# Reading a minibinder's interface with CysO

The starting design is a 94-residue minibinder whose two helices lie against the sulfur carrier protein CysO from the Terrabacteria group.

Target sequence: MPATGSTLAAVIDDLEANHAGLKDRLINDGKLHRFVNVYVNDEDVRFSGGLDTEVADGDSVTILPAVAGG

Starting design: EIARLERQVAGYRRQMRPLIAEQMRLNATMEGHLRAYRRAVAAGEIGAAERRYRADERAYVRRLDRIQRKSGGVSRPSARVRARLREARRRASQ

Here is the predicted structure of the unmutated complex.
């Protein structure tokens, strides 16, 4: 059953199923990592409830982790 | 009031879009630098490749930090307007 009307946290959990290790790259100690930016409908989620931000069907979610090399 | 607040939210979204695009371009550029670093190391060049990559990484972090500061400057007022919009919609539903 698809998760409709979910939080950002639930969306990330769902993505983790297909991208092992993704959650640890985005979340530290229950919060988004300092240099990870996530936007829902072009708005920075840090100002809308962080991981508790509501994500509805049709919402745009953009996840931009920092690029890092070796 | 609802329509006015909706227009304000749309305005903030328009301001955010170029910042998000700038971050995407910055990340793409940095990925290119990482690929160039890997090629140089694979070709046996170590010292110059390392120095170049560290300089690119420092520039990347500085520009990323600047983008994050600008995004906060748009998103903080946007969040206040969005809170007012939620309240206005709640009142209209009573």
């Amino acid at each position: 059953m698809p998760a409709t009307g979910s939080t950002l946290a639930a969306v990330i959990d769902d993505l983790e199923a297909n991208h092992a290790g993704l959650k640890d790259r985005l979340i530290n100690d229950g919060k988004l990592h300092r240099f990870v930016n996530v936007y829902v409908n072009d708005e920075d989620v840090r100002f809308s409830g962080g991981l508790d931000t509501e994500v509805a069907d049709g919402d745009s979610v953009t996840i931009l982790p920092a690029v890092a090399g070796g | 009031e609802i329509a006015r607040l909706e227009r304000q939210v749309a305005g903030y979204r328009r301001q955010m879009r170029p910042l998000i695009a700038e971050q995407m371009r910055l990340n793409a550029t940095m990925e290119g630098h990482l690929r160039a670093y890997r090629r140089a190391v694979a070709a046996g060049e170590i010292g110059a490749a390392e120095r170049r990559y560290r300089a690119d990484e420092r520039a990347y972090v500085r520009r990323l930090d600047r983008i994050q500061r600008k995004s906060g400057g748009v998103s903080r007022p946007s969040a206040r307007v969005r809170a007012r919009l939620r309240e206005a919609r709640r009142r209209a539903s009573q």

The binder's first helix runs from target Asp42, which pairs with binder Arg13 and Arg17, across target strand residues Tyr39, Asn37 and Leu64, to the target's tail at Val67. The second helix returns from that tail past target Phe47 to Glu43.

All structures and effects on binding here come from prediction, so they are presumably reasonable guesses rather than measurements. Each round makes substitutions in the incumbent, the best binder so far.

## Round 1: Gln23Lys/Tyr53Gly

Gln23 hydrogen-bonds to target Asn37 and Tyr39, and Tyr53 to the backbone of target Gly69. How do lysine and glycine compare?

Result: The variant comes out behind in the prediction. Lys23 keeps the Asn37 bond and reaches the backbone of target Phe35 and Leu64, but Gly53 has no lasting contact. Glycine may also loosen the helix.

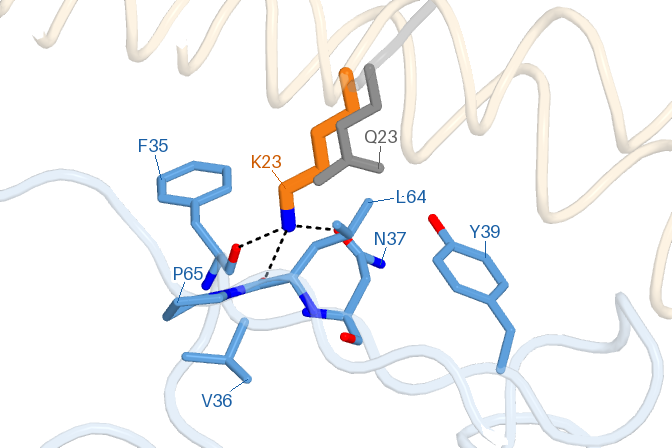
Gln23Lys near target Asn37, Tyr39 and Leu64, with the old side chain gray, the new one orange and target residues blue. Throughout, dashed lines are the polar contacts of just the one model drawn; the text follows the consensus of the predictions, so the two can differ.

## Round 2: Tyr12Pro/Glu31Arg

Tyr12 grazes target Glu43, and Glu31 rests on target Val67. What follows from proline and arginine?

Result: The prediction puts this pair behind. Arg31 still meets Val67, while Pro12 loses touch and binder Ser78 drops its bond to Glu43. Proline, lacking a backbone NH, plausibly disturbs the first helix.

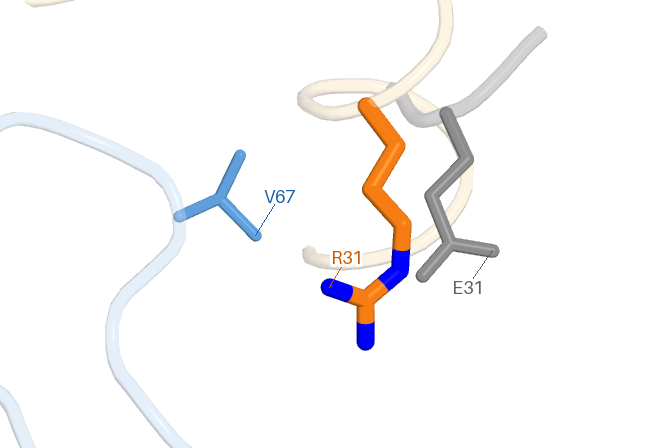
Glu31Arg beside target Val67.

## Round 3: Glu31Arg/Tyr60Trp

Glu31 and Tyr60 both lean on target Val67, and Tyr60 bonds to its backbone. What happens with arginine and tryptophan?

Result: This design comes out ahead in the prediction, and both substitutions carry forward. Arg31 stays on Val67, while Trp60 gives up the bond but spans target Phe35, Val67 and Ala68. Binder Glu57 replaces Tyr53 in bonding to target Gly69. The broader ring probably suits this nonpolar patch, though its effect is not isolated.

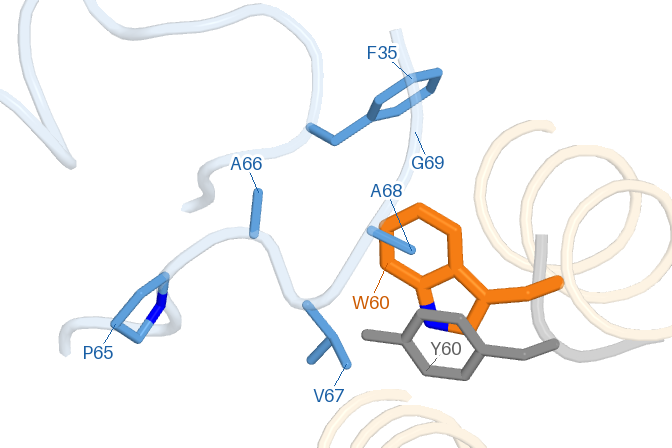
Tyr60Trp with target Phe35, Val67 and Ala68.

## Round 4: Met16Asn/Ala79Trp

Met16 lies against target Tyr39 and Asp42, while Ala79 only brushes target Phe47. How do asparagine and tryptophan fare?

Result: They come out behind in the prediction. Trp79 reaches target Glu43, Asp44, Phe47 and Ser48, and Asn16 bonds to Glu43 and the Asp42 backbone. These gains may not repay the loss of methionine's nonpolar cover over Tyr39.

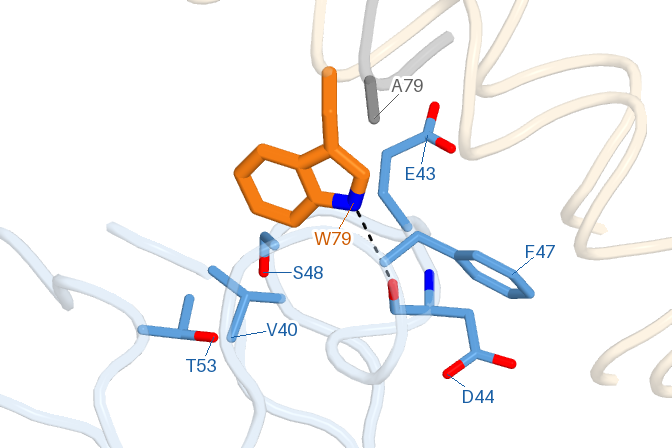
Ala79Trp among target Glu43, Asp44, Phe47 and Ser48.

## Round 5: Glu57Gln/Trp60Leu

Glu57 touches target Ala68 and bonds to the Gly69 backbone, and Trp60 covers target Phe35, Val67 and Ala68. What do glutamine and leucine do here?

Result: In the prediction, the variant falls far behind. Neither new residue holds a contact, and binder Asn27 leaves Val67. Leucine is probably too small to bridge the patch, and neutral glutamine may attract backbone NH groups less well.

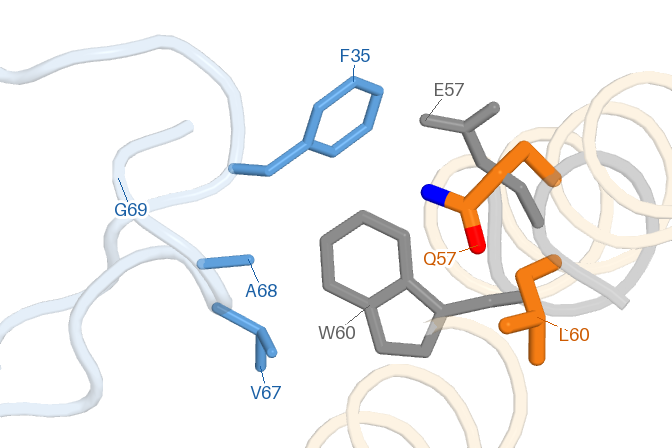
Trp60Leu and Glu57Gln near target Phe35, Val67, Ala68 and Gly69.

## Round 6: Arg13Lys/Met24Leu

Arg13 forms a salt bridge with target Asp42 and bonds to the Asn41 backbone, while Met24 sits against target Leu64. Where do lysine and leucine place the design?

Result: It comes out far behind in the prediction. Leu24 keeps its contact, but Lys13 merely skims the loop. Arginine's forked tip can probably engage acid and backbone together in a way lysine cannot.

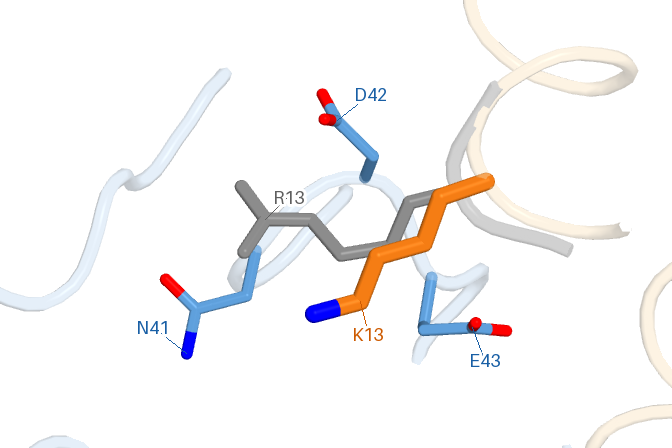
Arg13Lys facing target Asn41, Asp42 and Glu43.

## Round 7: Arg76Ser/Arg82Tyr

Arg76 rests on target Phe47, and Arg82 pairs with target Glu43. What is the effect of serine and tyrosine?

Result: The pair lands behind the incumbent in the prediction. Ser76 still touches Phe47, and Tyr82 bonds to target Asn41, but the salt bridge disappears. Removing positive charges beside an acidic loop is a likely cost.

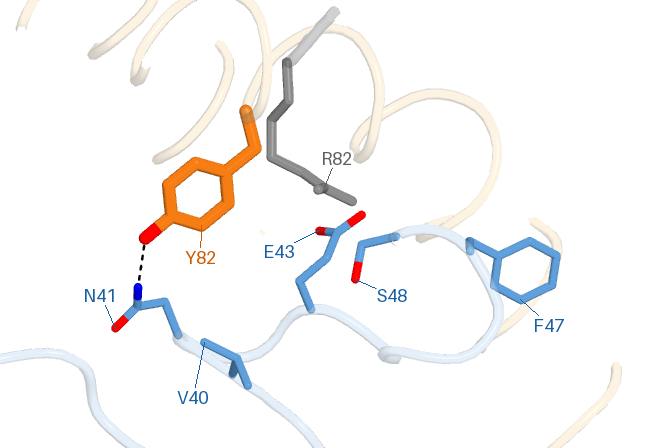
Arg82Tyr near target Asn41 and Glu43.

## Round 8: Arg17Asn/Ser75Met

Arg17 pairs with target Asp42, while Ser75 touches target Phe47 and bonds to the Asp44 backbone. How does the binder take asparagine and methionine?

Result: It comes out far behind in the prediction, with no reliable placement on the target. Asparagine cannot make the salt bridge, and methionine adds bulk while removing a hydroxyl. Either could be responsible.

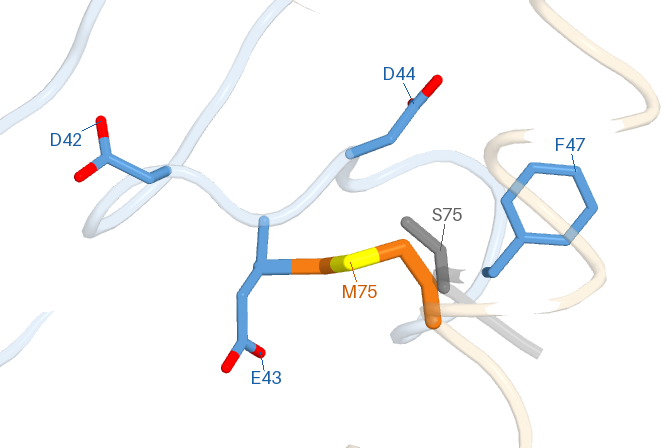
Ser75Met with target Asp44 and Phe47.

## Round 9: Ile20Leu/Tyr53Val

Ile20 nestles against target Tyr39 and Asp42, and Tyr53 now just grazes target Ala68. What changes with leucine and valine?

Result: The prediction leaves this variant far behind and its position on the target uncertain. Leucine's different branching may fit poorly, or valine may weaken the second helix.

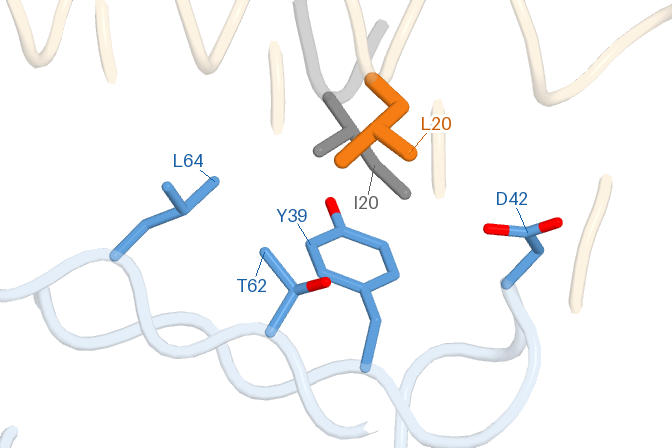
Ile20Leu beside target Tyr39 and Asp42.

## Round 10: Gln23Trp/Asn27Ile

Gln23 bonds to target Asn37 and Tyr39, and Asn27 touches target Val67. How do two hydrophobic replacements compare?

Result: They come out far behind in the prediction, and no trustworthy complex emerges. Tryptophan may crowd the target's strands, and both substitutions remove amides suited to a partly polar surface.

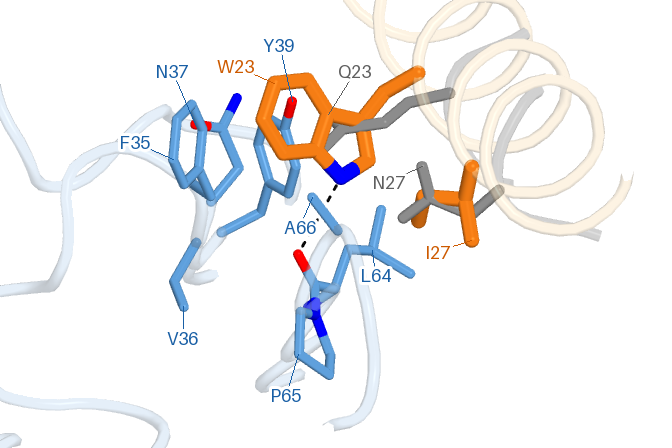
Gln23Trp and Asn27Ile near target Asn37, Tyr39, Leu64 and Pro65.

## Round 11: Arg31Glu/Ser75His

Arg31 contacts target Val67, and Ser75 meets target Phe47 and the Asp44 backbone. What comes of glutamate and histidine?

Result: This design ends up far behind in the prediction. Glu31 keeps Val67, but His75 has no stable partner and binder Ser78 loses target Glu43. Together with round 8, this suggests limited room at position 75.

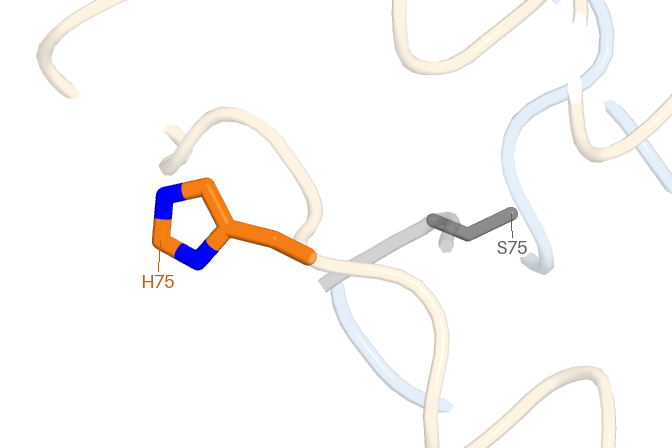
Ser75His, with the old binder overlaid on the new pose and no target residue near enough to draw.

## Round 12: Glu57Asn/Gly72Gln

Glu57 engages target Ala68 and Gly69, while Gly72 scarcely meets target Phe47. How do asparagine and glutamine perform?

Result: The variant comes out behind in the prediction. Gln72 gains Phe47, but Asn57 loses the tail, and binder Arg13 switches its salt bridge from target Asp42 to Glu43. Since glutamine also loses contact at 57, charge may matter there.

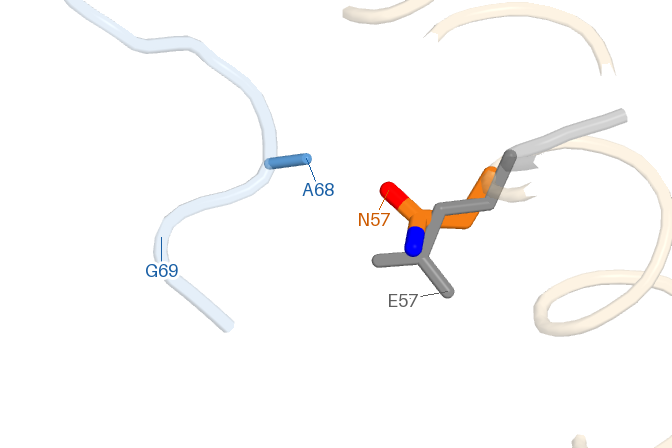
Glu57Asn near target Ala68 and Gly69.

## Round 13: Leu64His/Arg82Lys

The binder's own Leu64 lies on target Phe35, and Arg82 pairs with target Glu43. What do histidine and lysine bring?

Result: The prediction puts them far ahead, and both join the incumbent. Each keeps its predecessor's partner. Binder Gln68 gains target Phe47, while Gln23 loses its hydrogen bonds. Histidine's ring may suit Phe35, but the contacts do not explain so large a gain.

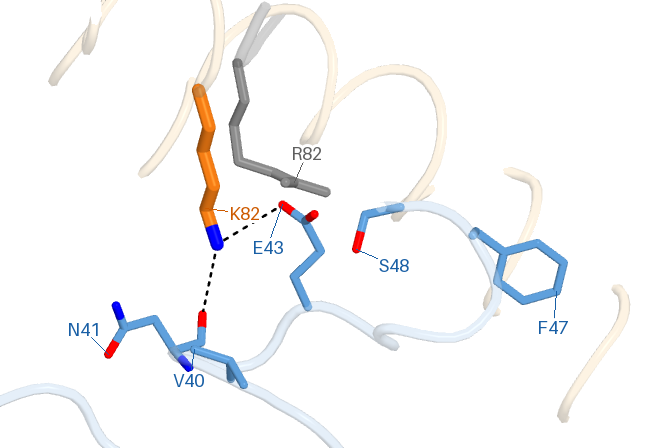
Arg82Lys with target Asn41 and Glu43.

## Round 14: Ile20Leu/Gln68Ala

Ile20 contacts target Tyr39 and Asp42, and Gln68 leans on target Phe47. Where do leucine and alanine leave the design?

Result: It comes out far behind in the prediction. Leu20 retains only Tyr39, and the short Ala68 hardly reaches target Arg46 or Phe47. Both designs with Leu20 fare badly, which casts suspicion on its shape without isolating it.

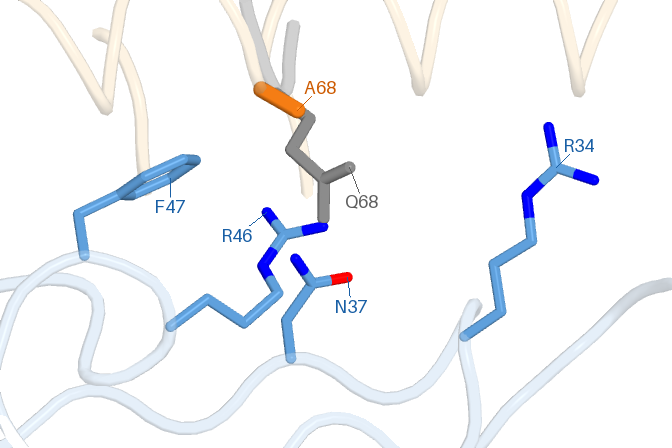
Gln68Ala near target Arg46 and Phe47.

## Round 15: Gln23Arg/Met30Phe

Gln23 rests against target Asn37 and Leu64, and Met30 against target Val67. What happens with arginine and phenylalanine?

Result: The pair trails far behind in the prediction. Arg23 bonds to Asn37 and the target's Phe35 backbone, and Phe30 adds target Ala68, although binder Ser78 loses target Glu43. The contacts leave the size of the drop unexplained.

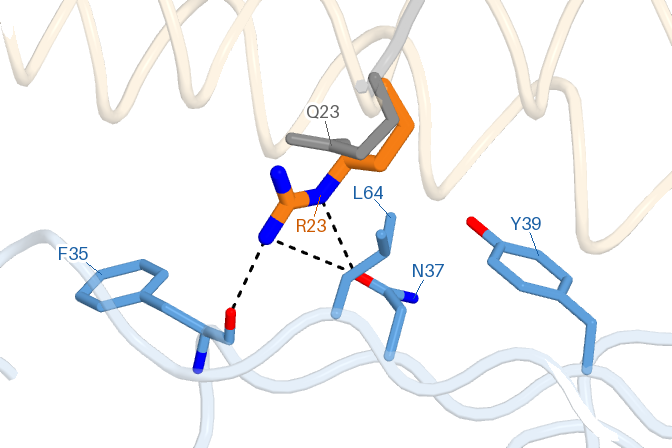
Gln23Arg among target Phe35, Asn37, Tyr39 and Leu64.

## Round 16: Val61Ile/Lys82Arg

Val61 touches target Phe35, and Lys82 pairs with target Glu43. How do isoleucine and arginine compare?

Result: The variant comes out about level in the prediction, so the incumbent stays. Both contacts persist, though binder Ser78 loses its bond to Glu43. Either positive residue seems workable at 82, hinting that His64 matters more in round 13.

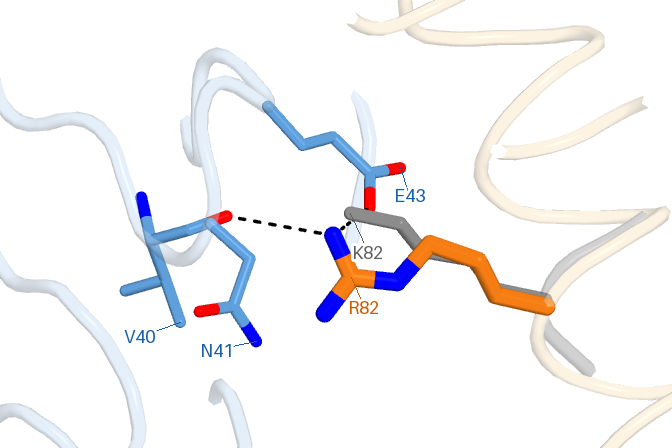
Lys82Arg beside target Asn41 and Glu43.

## The design overall

The best design, from round 13, carries Glu31Arg/Tyr60Trp/Leu64His/Arg82Lys. It comes out far ahead of the start in the prediction, with a confidently modelled interface.

Final design: EIARLERQVAGYRRQMRPLIAEQMRLNATMRGHLRAYRRAVAAGEIGAAERRYRADERAWVRRHDRIQRKSGGVSRPSARVKARLREARRRASQ

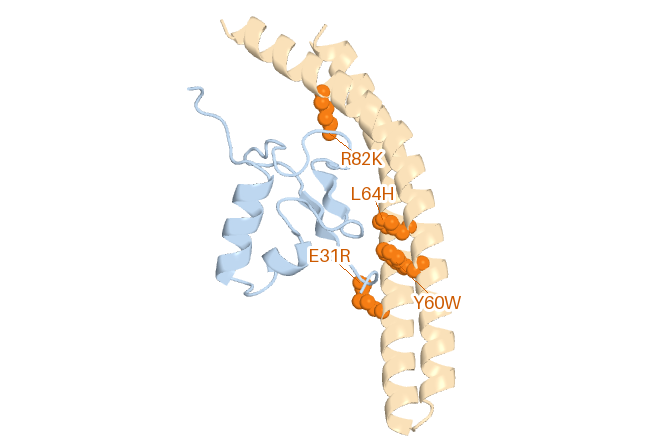
The final complex, with the target pale blue, the binder pale orange and side chains that differ from the start as orange spheres.

## What CysO wants from a binder

Because substitutions come in pairs, individual preferences remain inferences. At the target's acidic loop, the predictions favor positive charge: binder Arg13 and Arg17 against Asp42, and lysine or arginine at 82 against Glu43. Beside target Asp44 and Phe47, they favor a small serine at binder position 75, with Gln68 reaching the ring.

Over target Tyr39, they favor nonpolar binder Met16 and Ile20, with a neutral Gln23 by target Asn37 and Leu64. Around target Phe35 and the tail, they favor the rings of binder Trp60 and His64, with Glu57 bonding to the target's Gly69 backbone.

The predictions argue against helix-breaking residues, leucine at binder position 20 or 60, bulk at 75, larger or charged residues at 23, and neutral amides at 57. Extra contacts alone are no sign of stronger predicted binding.